How do you grip a patch of greasy helical side chains while also satisfying the polar loops beside it? Nonpolar surface favors being covered, but a polar group stripped of water needs a new partner. That is the problem posed by this HTH arsR-type domain-containing protein from Pseudomonadota.

The target sequence: MEDKYVIKALAALAQPNRLQIFRLLVVKGAEGLTPALIAEELGMPANTLSFHLKELMHADLISQERSGRMAFPQISRHFS

The starting design, an 84-residue minibinder: MKVTIEALIRLIRLLKAFFKDDPELMEKLDEMERFLLEAKRNARNPREAGIYIRRFWGKYSEDIEEMIELFARREREEEEEEEQ

Here is the predicted structure of the unmutated complex.
């Protein structure tokens, strides 16, 4: 009855490091954080962090800007 | 990397799917979902969304983390039963 993908998605957050990352990003809100800053803030090795971020993104619990897009060059109409 | 209101709604709905047979937890999860749906409707830009997200987390994080721990415990118990 319980769907396997529900269990897999919740398991992505049920790991102490991933929960720590999630809490940090919730507090940062709209600003978000880069992976480098997350690693620095949490004292987490970069390769370990990369694995955890991929797990969270696969579960759609966090998001990032598109790869190769530094900024969606923001709509210039709002730059006064 | 960031957490959006939509991601939180997804988390709550995943918890509701897992805990659907527990009326007390479902009542709390329904309250959380109502909060997030109203926040999604009212947030006009990412900064406002962030304010709602921090309020949501401040109010509900203990409940959510307890549910995640309960989920993890049930999964460990289920795994042990399958090994027998």
């Amino acid at each position: 009855m319980e769907d396997k993908y529900v269990i897999k998605a919740l398991a992505a957050l049920a790991q102490p490091n991933r929960l720590q990352i999630f809490r940090l990003l919730v507090v940062k809100g709209a600003e978000g954080l880069t992976p480098a800053l997350i690693a620095e803030e949490l004292g987490m090795p970069a390769n370990t962090l990369s694995f955890h971020l991929k797990e969270l993104m696969h579960a759609d619990l966090i998001s990032q800007e598109r790869s190769g897009r530094m900024a969606f060059p923001q709509i210039s109409r709002h730059f006064s | 990397m960031k957490v959006t209101i939509e991601a939180l709604i997804r988390l709550i709905r995943l918890l509701k799917a897992f805990f659907k047979d527990d009326p007390e937890l479902m009542e709390k999860l329904d309250e959380m979902e109502r909060f997030l749906l109203e926040a999604k409707r009212n947030a006009r830009n990412p900064r406002e969304a962030g304010i709602y997200i921090r309020r949501f987390w401040g109010k509900y994080s203990e409940d959510i983390e307890e549910m995640i721990e309960l989920f993890a415990r049930r999964e460990r118990e289920e795994e042990e039963e399958e090994e027998q």

The binder meets the target mainly with its opening loop and its first and third helices. Each design mutates the parent, meaning the best design so far. All structures and binding effects here are computed, not measured, and may be mistaken.

Does Ile53Val with Phe71Met give the target a stronger partner than the parent?

Prediction: No, a weaker one. Both sit in the binder's third helix. Valine still touches the target's Val26, but where Phe71 covers target Ile7, Leu10, Ala11 and Ala14, methionine reaches only Leu10. Binder Leu11 gains a contact with target Leu61. Losing the broad ring is a plausible cause, though the two mutations aren't separated.

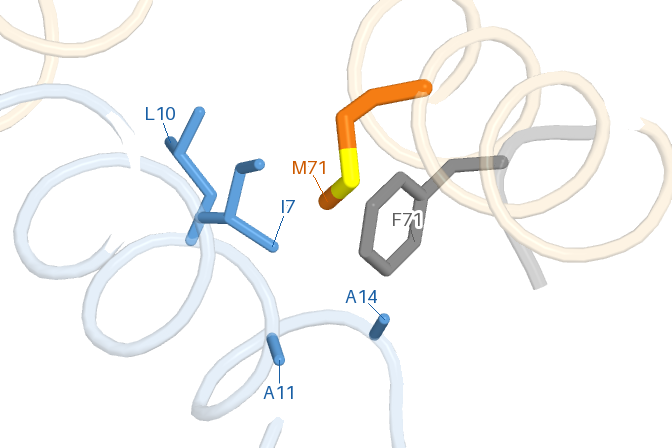
Phe71Met beside target Ile7, Leu10, Ala11 and Ala14, with the old side chain gray, the new one orange and target residues blue. Only one of the repeated predictions is pictured each time, with dashes for its possible hydrogen bonds; the discussion ignores those that don't recur across predictions.

Good or bad for binding: Glu38Arg?

Prediction: Neither. This position in the binder's second helix makes no lasting target contact with either charge.

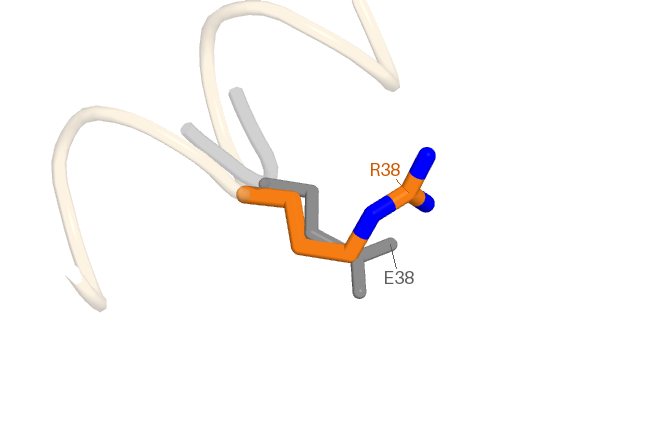
Glu38Arg, with no target residue near enough to draw.

Suppose we introduce Leu14Ala. Does binding drop?

Prediction: Yes, it is expected to drop. From the first helix, Leu14 rests against the target's Val6, Ala9 and Leu10. Alanine loses Ala9, and binder Phe18 loses target Ile7. A lone methyl group probably leaves this nonpolar patch underfilled.

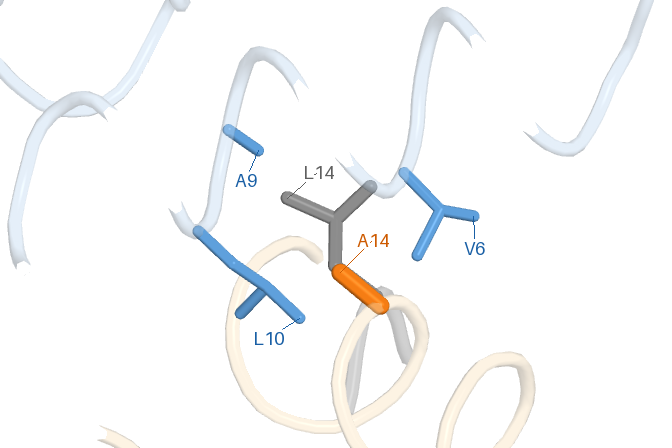
Leu14Ala with target Val6, Ala9 and Leu10.

Is Pro46Arg with Glu75Ile an upgrade over the parent?

Prediction: No, a sideways move. In the third helix, Pro46 only grazes the target's Ala30, while arginine leans on it and forms a salt bridge with target Glu65. Isoleucine at 75 touches target Ile7, as the glutamate does. Together, the added charge pair and greasier contact bring no clear gain.

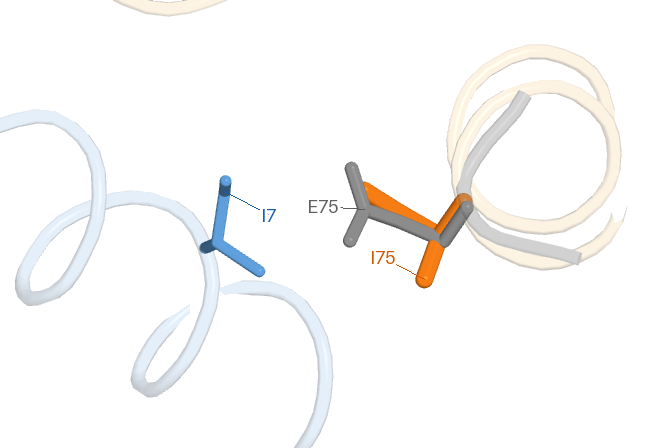
Glu75Ile next to target Ile7.

Would Lys2Arg make a stronger partner for the target?

Prediction: No, an equivalent one. This residue in the opening loop hydrogen-bonds to the target's Ser63, backbone to backbone, with either side chain. Arginine adds a bond to the backbone of target Ala30, perhaps worth little because water can serve as well.

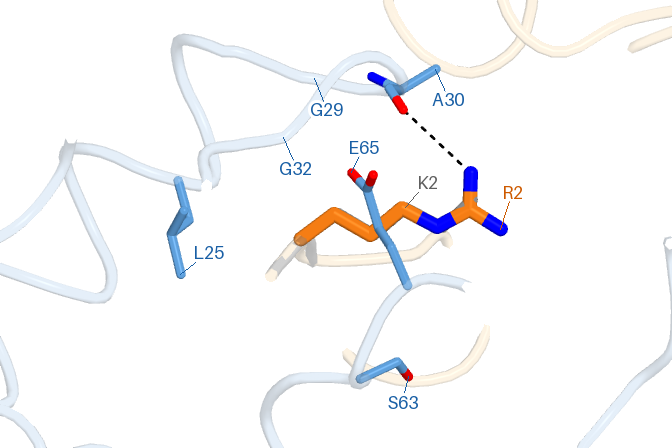
Lys2Arg among target residues including Ala30, Ser63 and Glu65.

Is Pro46Arg alone good or bad for binding?

Prediction: Neither. The arginine again meets the target's Ala30 and Glu65. Salt bridges on exposed loops often barely repay the cost of shedding water, which may apply here.

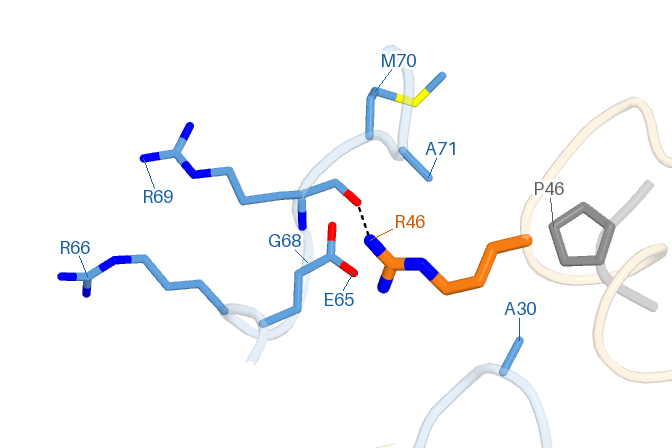
Pro46Arg near target Ala30, Glu65 and neighboring residues.

If Ala17Tyr and Ile68Met go in together, does binding fall?

Prediction: No, it should stay level. In the first helix, Ala17 touches only the target's Val6. Tyrosine also reaches target Met1 and Asp3, hydrogen-bonding to the former's backbone and to the latter. In the third helix, Met68 keeps target Leu13 and Ala14 and adds Leu10. But binder Phe18 loses target Ile7, so gains and losses may cancel.

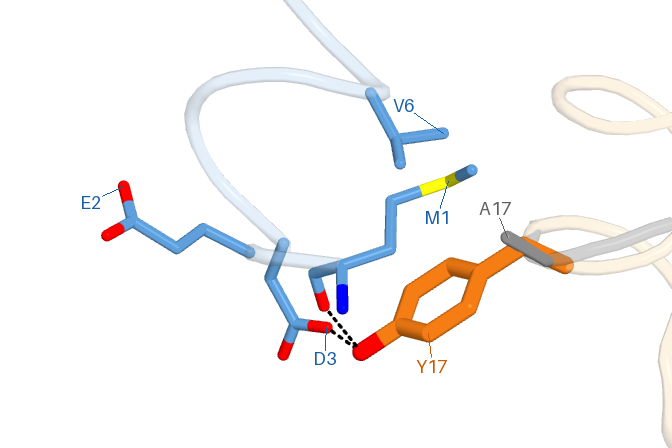
Ala17Tyr with target Met1, Glu2, Asp3 and Val6.

Is Asp63Ala an upgrade?

Prediction: No, it comes out about even. Neither side chain at this third-helix position engages the target steadily, so removing the charge has little to act on.

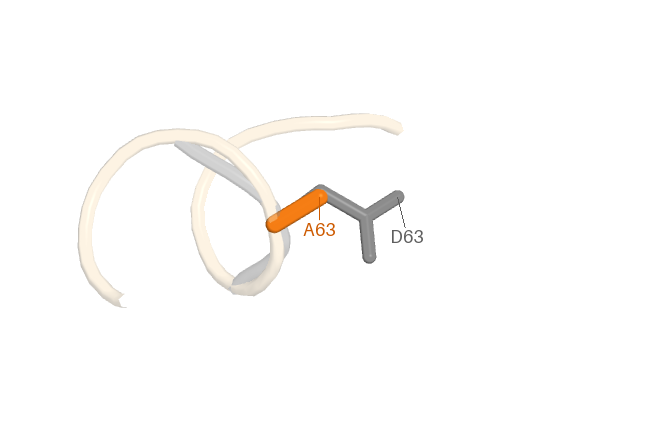
Asp63Ala, with the old binder overlaid on the new pose and no target residue close enough to draw.

Could you check whether Leu11Trp gives the target a stronger partner?

Prediction: No, a much weaker one. Leu11, in the first helix, nestles against the target's Leu13 and Phe22. Tryptophan keeps Leu13 and picks up Leu10 and Leu61, but loses Phe22, while binder Leu14 loses target Ala9. The large, rigid ring probably can't settle where leucine fits.

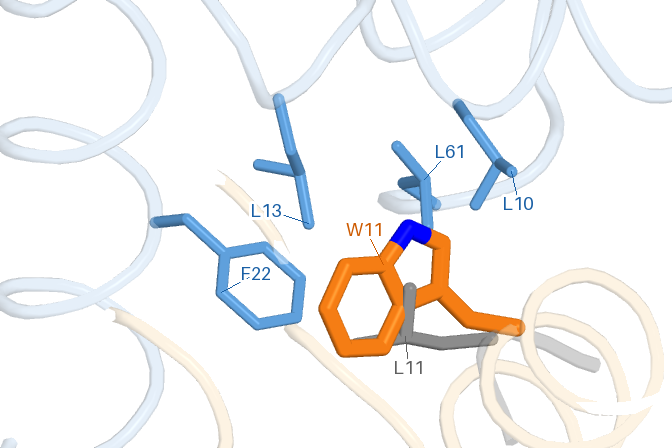
Leu11Trp amid target Leu10, Leu13, Phe22 and Leu61.

Good or bad for binding: Leu11Arg with Phe18Asp?

Prediction: Very bad. In the parent, Leu11 covers the target's Leu13 and Phe22, and Phe18, farther along the same helix, covers target Ile7 and Leu10. The mutant has no reliable pose, so its contacts can't be read. Burying charges against such oily surface is likely costly, but the blame can't be divided.

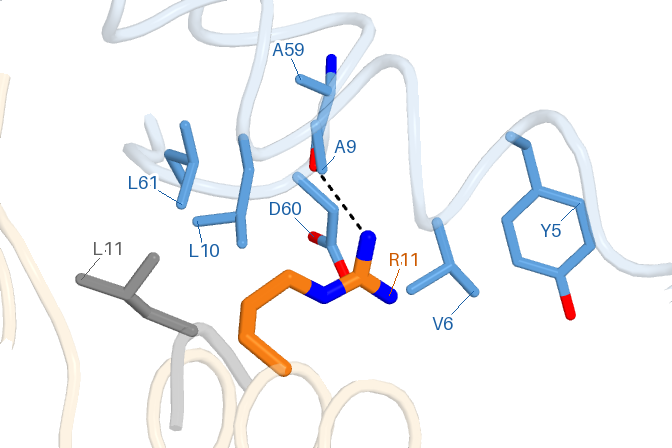
Leu11Arg with nearby target residues including Leu10 and Leu61.

Assume Ala7Asn is introduced. Does binding weaken?

Prediction: No, it is expected to strengthen. Ala7, in the first helix, touches only the target's Leu61. Asparagine keeps that contact, adds target Ile62, and hydrogen-bonds to Ser63 and the backbone of Asp60. A short amide that can both donate and accept bonds seems well matched to this loop. Binder Arg10 also gains contact with target Tyr5, and binder Leu11 with Leu61. This design becomes the parent.

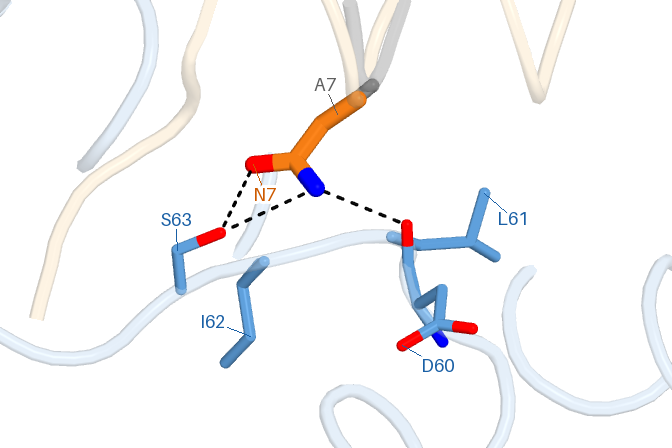
Ala7Asn along target Asp60, Leu61, Ile62 and Ser63.

Is Phe71Tyr an upgrade over the new parent?

Prediction: No, a downgrade. The ring still covers the target's Ile7, Leu10, Ala11 and Ala14, and tyrosine adds hydrogen bonds to the backbone of Ile7 and Ala11. Binder Glu75 loses target Ile7, while binder Arg10 gains packing against target Ala59. Helical backbone groups usually have partners already, so the new bonds may not pay for burying a hydroxyl.

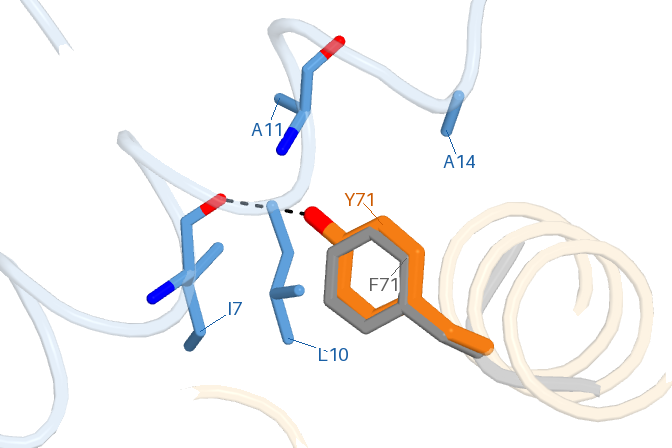
Phe71Tyr against target Ile7, Leu10, Ala11 and Ala14.

Do Leu11Phe and Leu14Met together make a stronger partner?

Prediction: No, a far weaker one. Phe11 trades the target's Phe22 for Leu10, as tryptophan does, and Met14 loses target Val6. Binder Arg10 loses its hold on target Tyr5 and the Ala59 backbone, though binder Lys2 now touches target Glu65. Both replacements are hydrophobic, which suggests that shape matters along this helix.

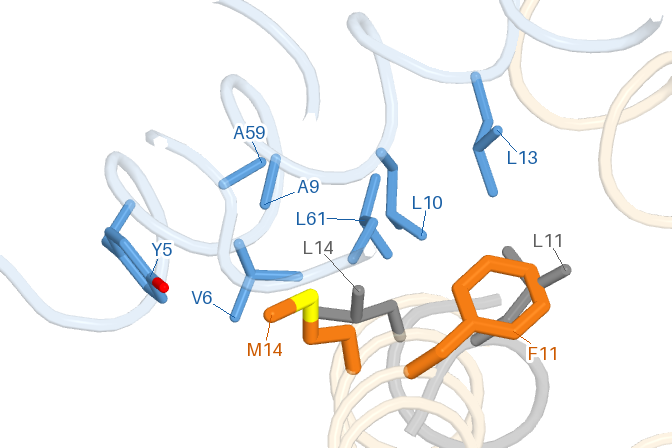
Leu11Phe and Leu14Met with target residues including Val6, Leu10, Leu13 and Leu61.

Good or bad for binding: Arg10His with Pro46Arg?

Prediction: Good. In the first helix, His10 does what arginine does, resting on the target's Tyr5 and Asp60 and hydrogen-bonding to Tyr5 and the Ala59 backbone. Arg46 pairs with target Glu65, and binder Leu14 gains target Tyr5. Pro46Arg alone is neutral on the earlier parent, which hints at histidine, but His10 isn't tested alone and its unchanged contacts don't explain the gain. Both mutations carry forward into the new parent.

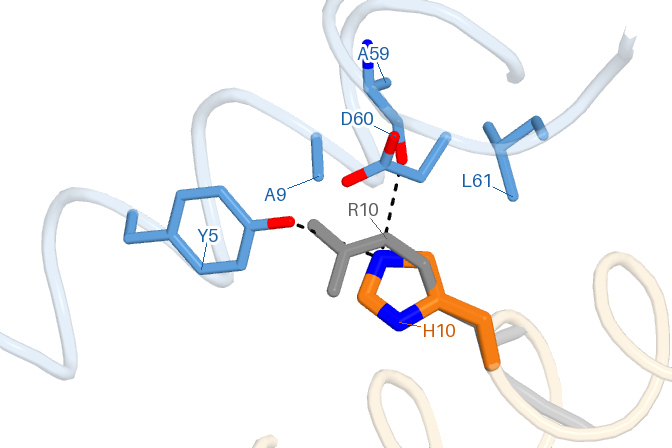
Arg10His with target Tyr5, Ala9, Ala59, Asp60 and Leu61.

Suppose Phe71Trp and Glu75Ala are introduced. Does binding drop?

Prediction: Yes, it is expected to drop sharply. Tryptophan touches the same target residues as Phe71, but Ala75 no longer reaches the target's Ile7, and binder Phe18 loses it too. Binder Lys2 gains target Glu65. A bulkier ring or a poorly covered Ile7 could be responsible.

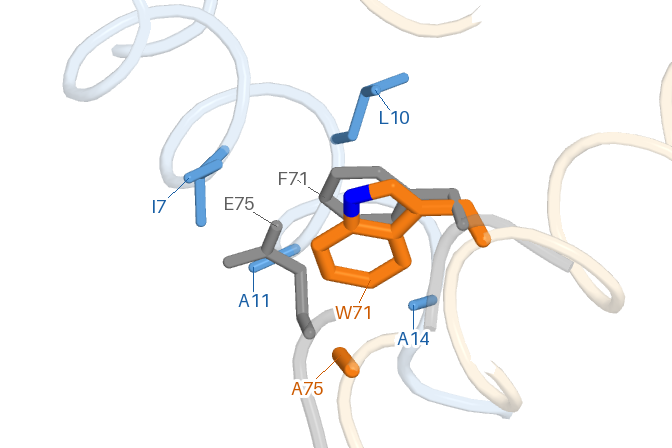
Phe71Trp and Glu75Ala beside target Ile7, Leu10, Ala11 and Ala14.

Is Leu15Ala with Phe71Gln an upgrade?

Prediction: No, a steep downgrade. Leu15, in the first helix, presses on the target's Leu10, which alanine only brushes. Gln71 keeps Leu10 but gives up target Ile7, Ala11 and Ala14. Both mutations strip nonpolar cover from the same target helix, and either could matter.

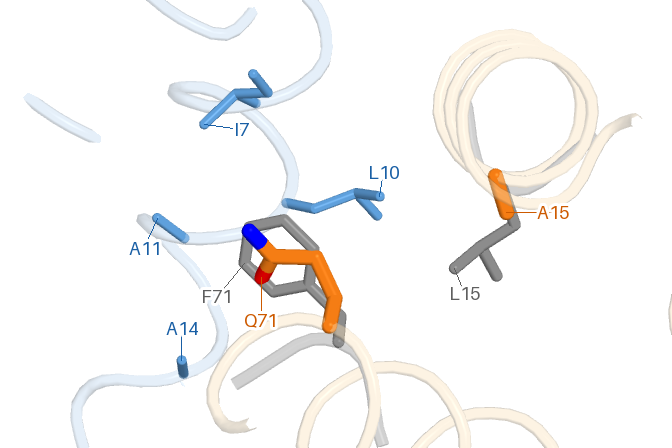
Phe71Gln and Leu15Ala near target Ile7, Leu10, Ala11 and Ala14.

Does Arg47His give the target a stronger partner?

Prediction: No, a comparable one. Either side chain at this third-helix position merely skims the target's Ala30, so there seems little to gain or lose.

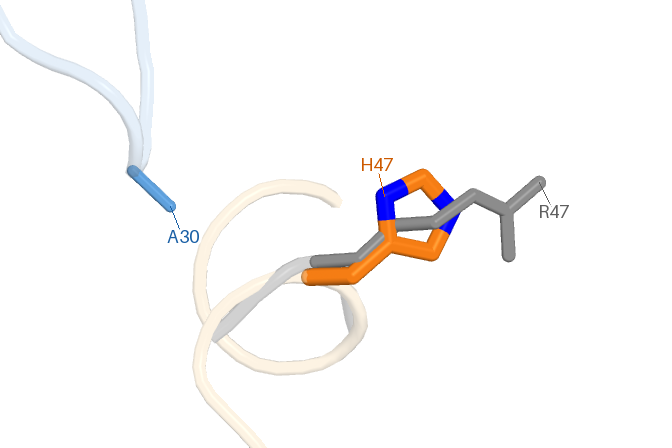
Arg47His near target Ala30.

Good or bad for binding: Lys2Ser with Arg46Tyr?

Prediction: Neither. Serine preserves the backbone bond to the target's Ser63. Tyr46 exchanges the salt bridge with target Glu65 for packing against target Arg66 and Phe72, and binder Ala43 also reaches Phe72. The salt bridge appears replaceable.

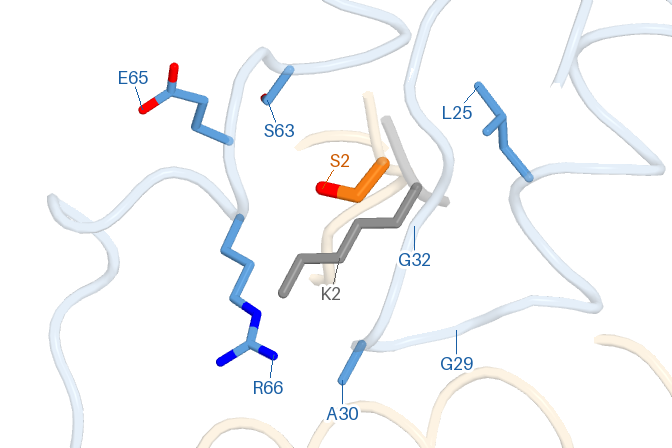
Lys2Ser among target residues including Ser63, Glu65 and Arg66.

The best design overall carries Ala7Asn, Arg10His and Pro46Arg. It is predicted to bind far better than the starting design, with a confidently modelled interface.

Its sequence: MKVTIENLIHLIRLLKAFFKDDPELMEKLDEMERFLLEAKRNARNRREAGIYIRRFWGKYSEDIEEMIELFARREREEEEEEEQ

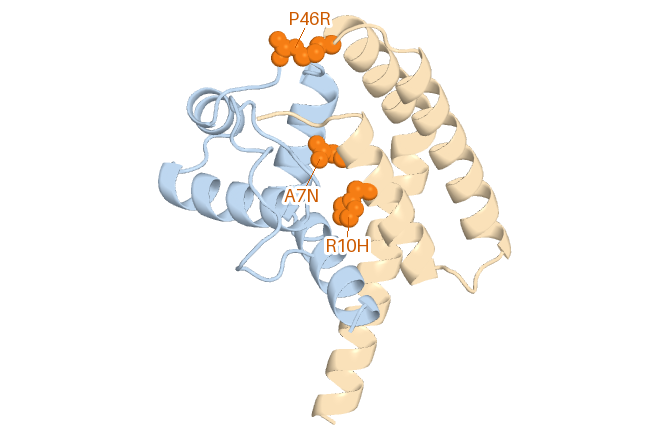
The whole final complex, with the target pale blue, the binder pale orange and the side chains that differ from the start as orange spheres.

So what does this target want? The predictions favor closely fitted nonpolar side chains at the core: binder Leu11 against target Leu13, Phe22 and Leu61, and binder Leu14 and Phe71, alongside Leu15 and Phe18, over the target helix around Leu10. Binder Met1, Val3, Leu8 and Trp57 supply further hydrophobic contact, and binder Glu65 pairs with target Arg23, though none of these is varied.

Beside that core, the predictions favor compact polar groups: asparagine at binder position 7 for the target's loop from Asp60 to Ser63 and, less certainly, histidine at 10 for target Tyr5 and Ala59. Binder positions 2, 38, 46, 47 and 63 tolerate the changes tried.

The things to avoid are aromatic rings at binder position 11, alanine at 14 and charges in the core. Phe71 is also best kept, since every design that replaces it is predicted to bind less well, even when the replacement adds hydrogen bonds.